User: The target is the Myxococcales serine/threonine protein kinase PrkC.

Target sequence: MSADTQVLESLAFLYLTFGHSTDGQLSADEMRLLAAKLREWAPESELGDIGELLRRSVGSYKAAKDKLGEARKITASLKGTLDDDQLRRVLSDLEGIAEADGQVIDEEKAFIEQTRASLGIL

Starting nanobody, numbered sequentially along the chain: EVQLQASGGGFVQPGGSLRLSCAASGYDSDIFYIGWFRQAPGKEREFVSAISTGSGSSTYYADSVKGRFTISRDNSKNTVYLQMNSLRAEDTATYYCAPIYAVNFDPDYVDEKYWGQGTQVTVSS

Folding the sequences together gives this model.
Amino acid sequence: MSADTQVLESLAFLYLTFGHSTDGQLSADEMRLLAAKLREWAPESELGDIGELLRRSVGSYKAAKDKLGEARKITASLKGTLDDDQLRRVLSDLEGIAEADGQVIDEEKAFIEQTRASLGIL
Amino acid sequence: EVQLQASGGGFVQPGGSLRLSCAASGYDSDIFYIGWFRQAPGKEREFVSAISTGSGSSTYYADSVKGRFTISRDNSKNTVYLQMNSLRAEDTATYYCAPIYAVNFDPDYVDEKYWGQGTQVTVSS
Repeated sequence: MSADTQVLESLAFLYLTFGHSTDGQLSADEMRLLAAKLREWAPESELGDIGELLRRSVGSYKAAKDKLGEARKITASLKGTLDDDQLRRVLSDLEGIAEADGQVIDEEKAFIEQTRASLGIL
Repeated sequence: EVQLQASGGGFVQPGGSLRLSCAASGYDSDIFYIGWFRQAPGKEREFVSAISTGSGSSTYYADSVKGRFTISRDNSKNTVYLQMNSLRAEDTATYYCAPIYAVNFDPDYVDEKYWGQGTQVTVSS
């Protein structure tokens, strides 16, 4: 099953919020992980199309004044759109993204915990 | 792993044209873009143009080359082209092609191994 573009853009923003606090700048390894996670949601997508989606999402992320607030709106929207198994997959993806930089810090752990509570699938 | 080979450089008079080729061999499913970069003597490397590996083949250009350069690709030949028209003396540089694994085109994010081979473009009257 492939997620549509709007869901993919929502996931990308959310994953960027969890991945790094430096205006959406991620290491090459972190970016590859994000792309791989998005391709799992849309396996027919070419990597260059995922790259274009990520380029747009980084732009939206940089422009957002309240990144956490926007991320919370996105999780609420995903809760209304995705089933419980899909939501558990989102949480697994966030944990994987947080671990990819080699340093899982307290702020990342707090974000994951808050997002799990927000999704209501403990 | 992908190997990229730039070719097609040469000497040309101002106002002239050249077409550069970037031939790809090998495999790397992680590439977002193929990009052209250049370095003039005594200057830092700079972005020139990029083309998405995606179905839409989106193209991007540095302001200094917009309207004069056109990037394209031929997937049947695994080759990306840079058509350079209306060349100027300031276009004189070594041109490199490289895979881009990021969503920005800053040369600092390109793996250093891709800067070892390039093709010389010299624009002189």

All structures and binding outcomes here are computed rather than measured.

In the first trial, do A102N and D111E together impair binding?

Advisor: No, they improve predicted binding, and this variant becomes the parent, the design that further changes build on. In the binder's CDR3, A102 has no steady contact, whereas N102 hydrogen-bonds to the backbone of target L26 and rests against target M31. Neither D111 nor E111 makes steady contact, so the asparagine seems the likelier contributor.

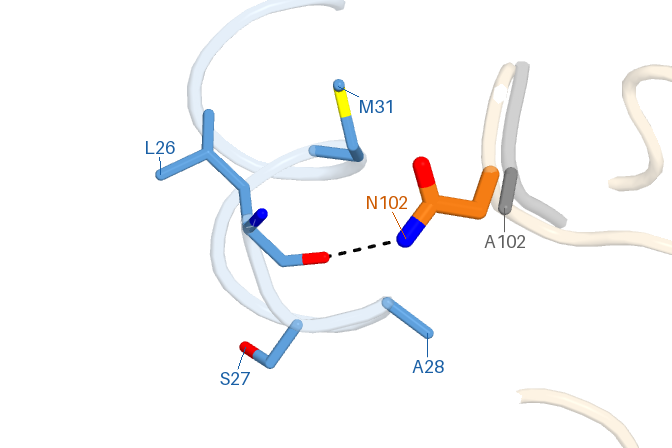
A102N beside target L26 and M31, with the old side chain gray, the new one orange and target residues blue. In every panel, a dashed line is a polar contact in that particular model; a bond that most other predictions lack is treated as absent in the text.

User: Is S52D an improvement over the parent?

Advisor: No, it is predicted to be a large step backward. Both side chains at this CDR2 position lie against target E52, but aspartate brings a negative charge near target D49 and E52, which probably repel it.

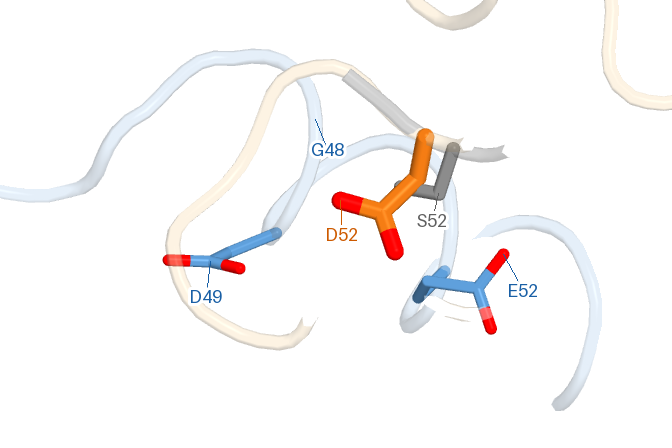
S52D with target G48, D49 and E52.

User: Is N102A tolerated without loss of affinity?

Advisor: No, predicted affinity drops. Alanine loses the hydrogen bond to target L26 and only grazes target M31. Because the binder keeps E111, this reversal isolates the value of N102, whose amide can reach a backbone that a methyl group cannot.

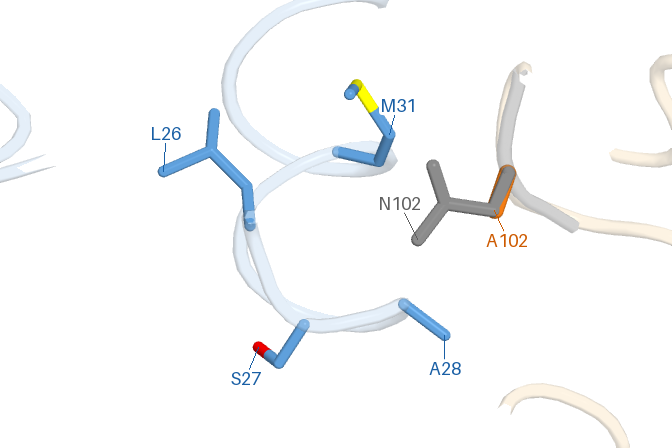
N102A with target L26, S27, A28 and M31.

User: Determine whether binding rises after G54T and S55D.

Advisor: It falls in the prediction. In CDR2, T54 meets target G48 and D49 more fully than glycine does. However, S55's hydrogen bonds to target E46 and D49 disappear, and D55 sits near the like-charged E46. A new salt bridge from binder D30 to target R39 apparently cannot compensate.

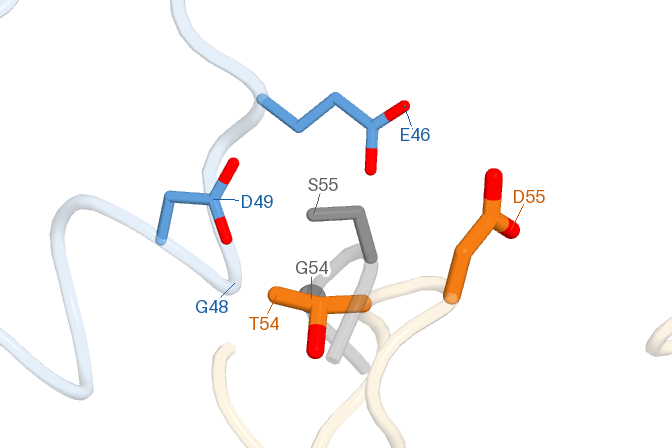
G54T and S55D with target E46, G48 and D49.

User: Does the variant with F32Y and Y109N bind more tightly than the parent?

Advisor: No, modelled binding is much weaker. F32 in CDR1 nestles among target M31, A35, L47, G51 and L54, and tyrosine loses A35 and L54, perhaps because its hydroxyl suits this nonpolar patch poorly. Y109N in CDR3 also removes a hydrogen bond to target Q25, so either change could be responsible.

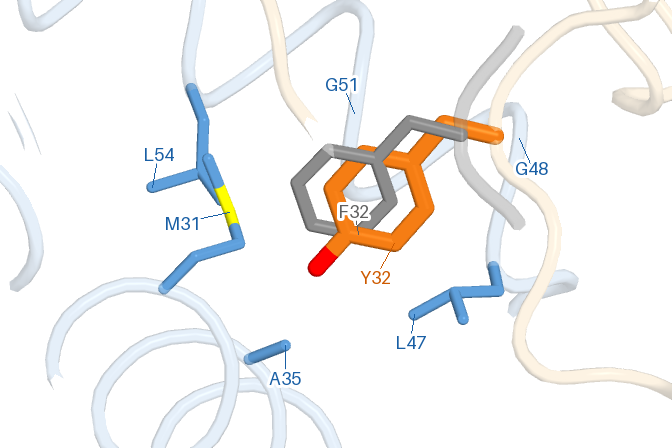
F32Y with target M31, A35, L47, G51 and L54.

User: Do N102A and V103T together impair binding?

Advisor: Yes, predicted binding is impaired. A102 again gives up the bond to target L26. T103 keeps valine's backbone hydrogen bond to target R55, but trades contact with target G51 and V58 for M31. Since N102A is a setback alone, threonine's own effect is unclear.

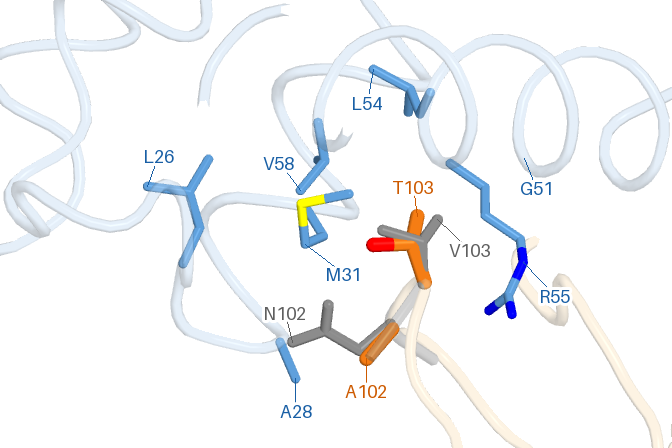
V103T and N102A with target L26, M31, L54, R55 and V58.

User: Is Y33K an improvement over the parent?

Advisor: No, it is a large predicted step backward. Y33 in CDR1 lies against target E52 and hydrogen-bonds to it. Lysine might seem a natural partner for glutamate, but the variant cannot be placed reliably on the target, so its contacts are unknown.

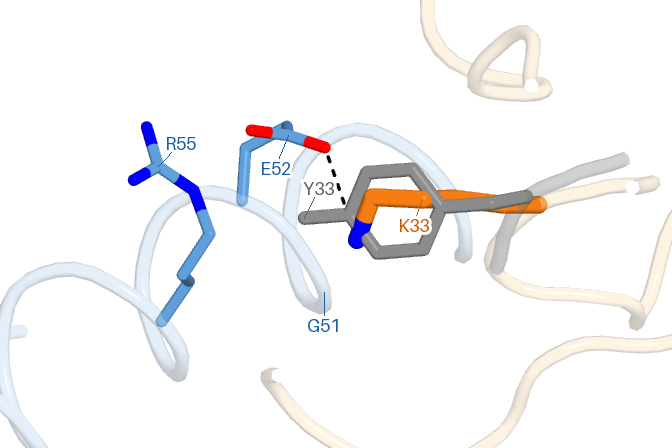
Y33K with target G51, E52 and R55.

User: Is S52F tolerated without loss of affinity?

Advisor: No, computed affinity falls sharply. The binder's small serine fits against target E52, while the phenylalanine variant has no dependable bound structure. A bulky ring may simply lack room here.

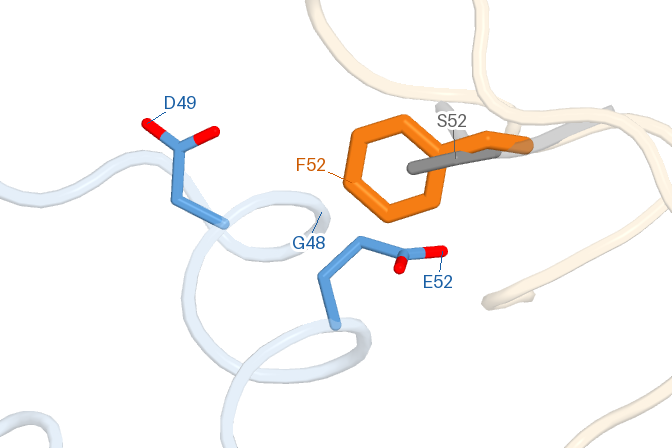
S52F with target G48, D49 and E52.

User: Determine whether binding rises after Y33F and F105S.

Advisor: It is predicted to fall steeply. F33 still touches target E52 but has no hydroxyl to bond with it. In CDR3, S105 only brushes target R55, against which F105 rests, and V103 loses its backbone bond to that arginine. New hydrogen bonds to target G48 and L26 do not rescue the pair, and neither change can be blamed alone.

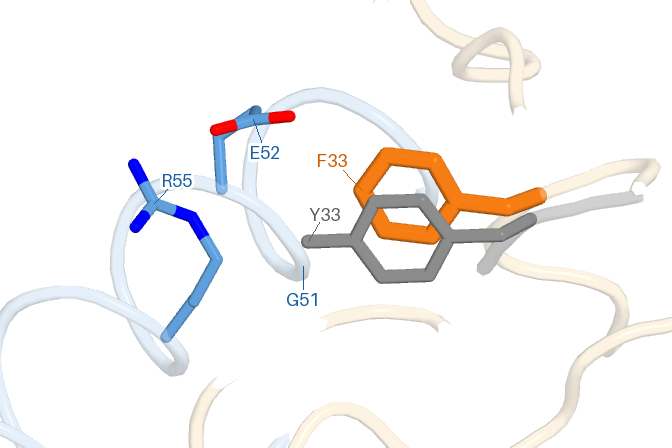
Y33F with target G51, E52 and R55.

User: Does the I31T variant bind more tightly than the parent?

Advisor: Yes, it is predicted to bind more tightly, and it becomes the new parent. At this CDR1 position, isoleucine only skims target L47, and threonine skims L47 and G48. Elsewhere, binder S52 gains a hydrogen bond to the backbone of target G48, while binder V103 loses contact with target G51. The benefit may be indirect, as threonine's own contacts do not explain it.

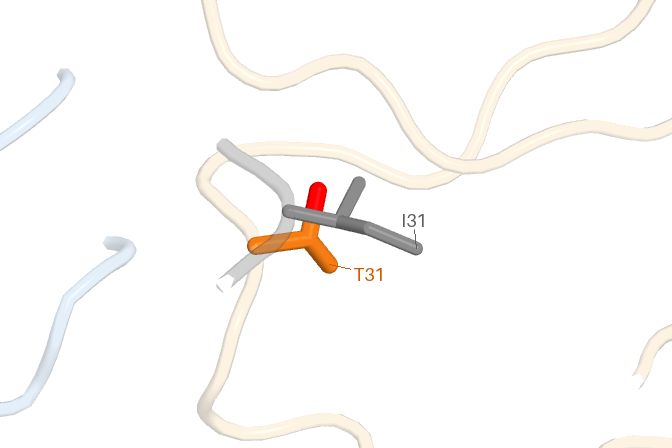
I31T, with no target residue near enough to be drawn.

User: Does Y33L impair binding of this new parent?

Advisor: Yes, predicted binding is badly impaired. Leucine makes no steady contact where tyrosine holds target E52. Binder Y60 also lets go of that glutamate, although binder S52 gains a bond to it. This suggests that Y33 helps organize its neighbors around E52.

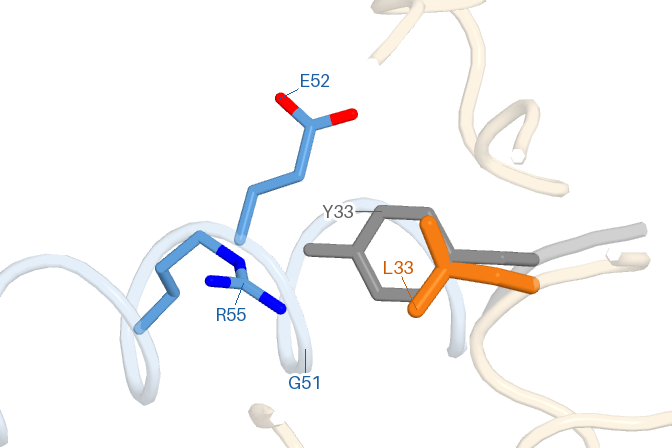
Y33L with target G51, E52 and R55.

User: Is Y33N with Y101N an improvement over the parent?

Advisor: No, the prediction is a major step backward. The changes remove two binder rings: Y33, which engages target E52, and Y101 in CDR3, which leans on target R32 and L47. Asparagine may be too short to replace them, but the complex is too uncertain to tell.

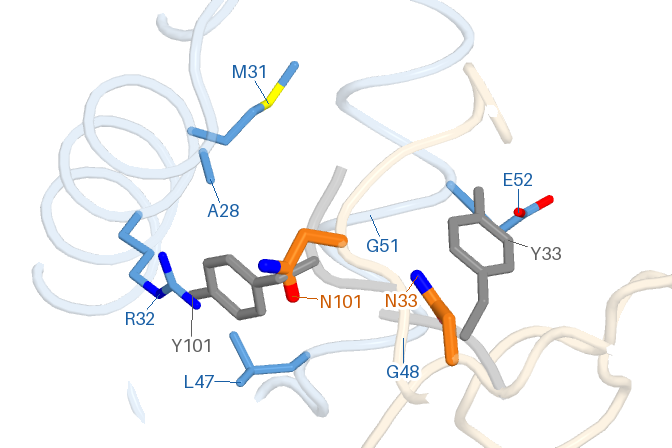
Y101N and Y33N laid onto the parent's pose, with target R32, L47 and E52.

User: Is V103W tolerated without loss of affinity?

Advisor: No, modelled affinity is lower. Valine fits against target M31, L54, R55 and V58. Tryptophan keeps R55 and V58, reaches target Q25 and bonds to the backbone of target G24, but leaves M31 and L54. CDR2 also loses hydrogen bonds to target E46, G48 and E52, suggesting that the large ring shifts the binder.

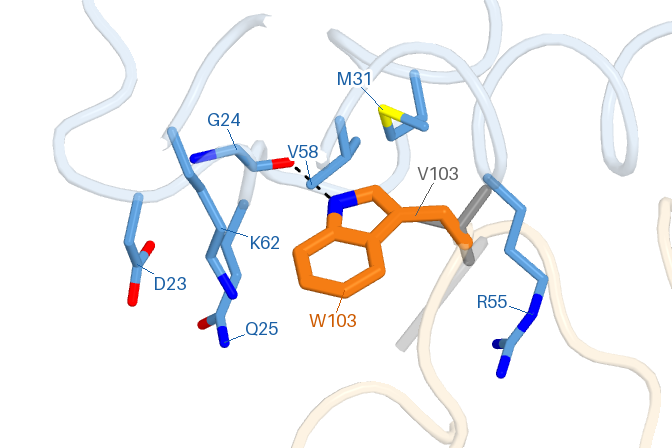
V103W with target G24, Q25, M31, R55 and V58.

User: Determine whether binding rises after G54R and Y109R.

Advisor: Predicted binding falls a long way. In the parent, G54 lightly touches target E46, G48 and D49, and Y109 grazes target L26, S27 and A28. With both arginines, no trustworthy arrangement emerges, so contacts cannot explain the loss.

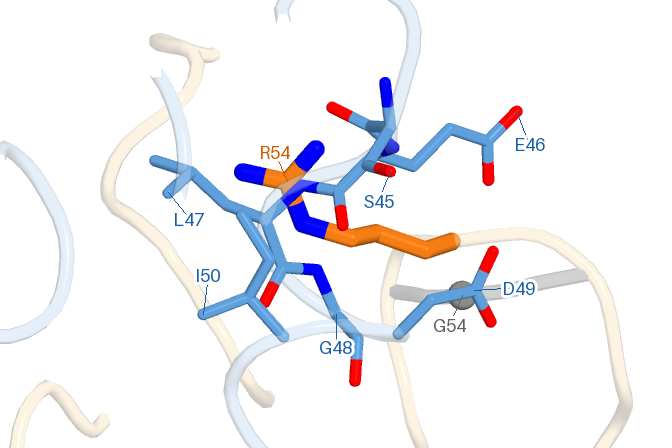
G54R laid onto the parent's pose, with target E46, G48 and D49.

User: Does the variant with S52R and S55L bind more tightly than the parent?

Advisor: No, binding is expected to be far weaker. R52 forms salt bridges with target E46 and D49, but serine's bond to the backbone of target G48 is gone. L55 keeps a backbone bond to E46 and loses S55's bonds to D49. Complementary charge apparently cannot replace the close fit of these serines.

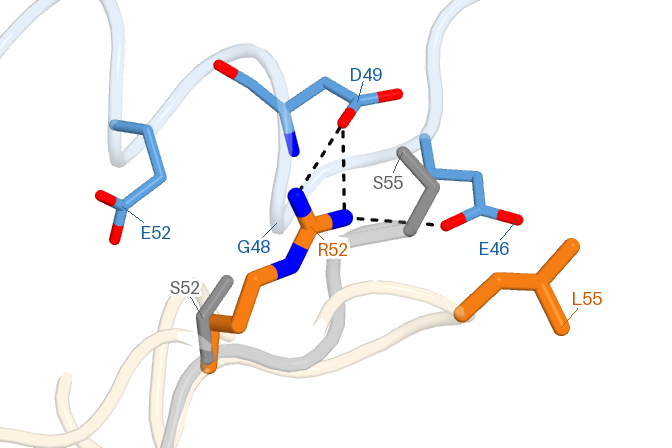
S52R and S55L with target E46, G48, D49 and E52.

User: Do S58A and F105E together impair binding?

Advisor: Yes, computed binding suffers greatly. A58 in CDR2 touches target E52 but cannot make serine's hydrogen bond to it. E105 replaces aromatic contact with target R55 by a salt bridge, and binder V103 slips off target V58. The new charge pair seems not to repay these losses, though the two changes cannot be separated.

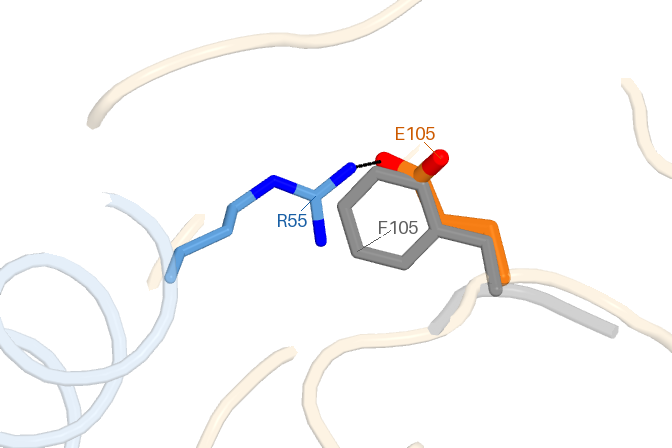
F105E with target R55.

User: Is G54D an improvement over the parent?

Advisor: No, it is a predicted step backward. Aspartate presses on target G48 and D49, which glycine only brushes, and puts like charges together. Binder S52 and S55 lose their hydrogen bonds to G48 and D49 respectively, so both crowding and repulsion may disturb the loop.

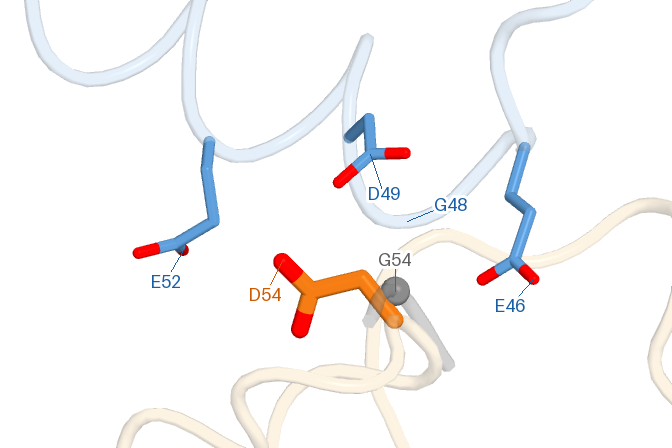
G54D with target E46, G48, D49 and E52.

User: Which design is best overall?

Advisor: The one carrying I31T, A102N and D111E, which is predicted to bind far better than the start. Its interface is modelled with confidence and includes a salt bridge from binder E111 to target R32, although no trial isolates D111E.

Final sequence: EVQLQASGGGFVQPGGSLRLSCAASGYDSDTFYIGWFRQAPGKEREFVSAISTGSGSSTYYADSVKGRFTISRDNSKNTVYLQMNSLRAEDTATYYCAPIYNVNFDPDYVEEKYWGQGTQVTVSS

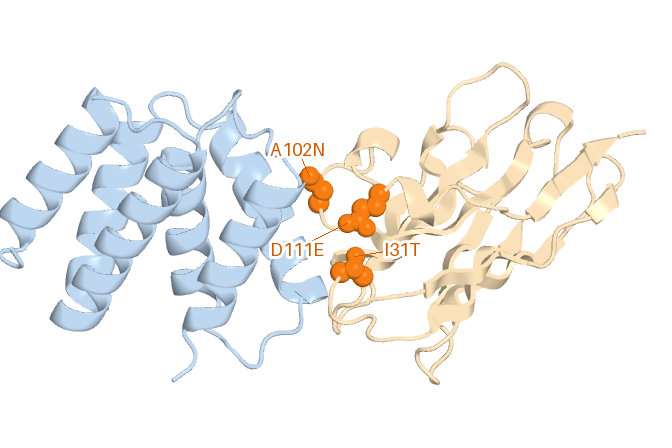
The whole final complex, with the target pale blue, the binder pale orange and side chains that differ from the start as orange spheres.

User: What does this target want from a binder?

Advisor: The predictions favor nonpolar side chains, F32 and a compact V103, against the target's helical surface around M31 and L54. They favor aromatic Y101 and F105 against target R32 and R55, and N102 bonding to the backbone of target L26. Target E52 is best served by the hydroxyls of binder Y33, S58 and Y60, while the target stretch from E46 to D49 suits the binder's small S52, T53, G54 and S55. At the edge, binder T31 is preferred to isoleucine.

Some of these preferences rest only on paired changes or modelled contacts. The predictions argue most clearly against replacing Y33, adding bulk or negative charge at binder positions 52 and 54, trimming N102 to alanine, or enlarging V103 to tryptophan. They also discourage trading existing hydrogen bonds and close packing for new salt bridges.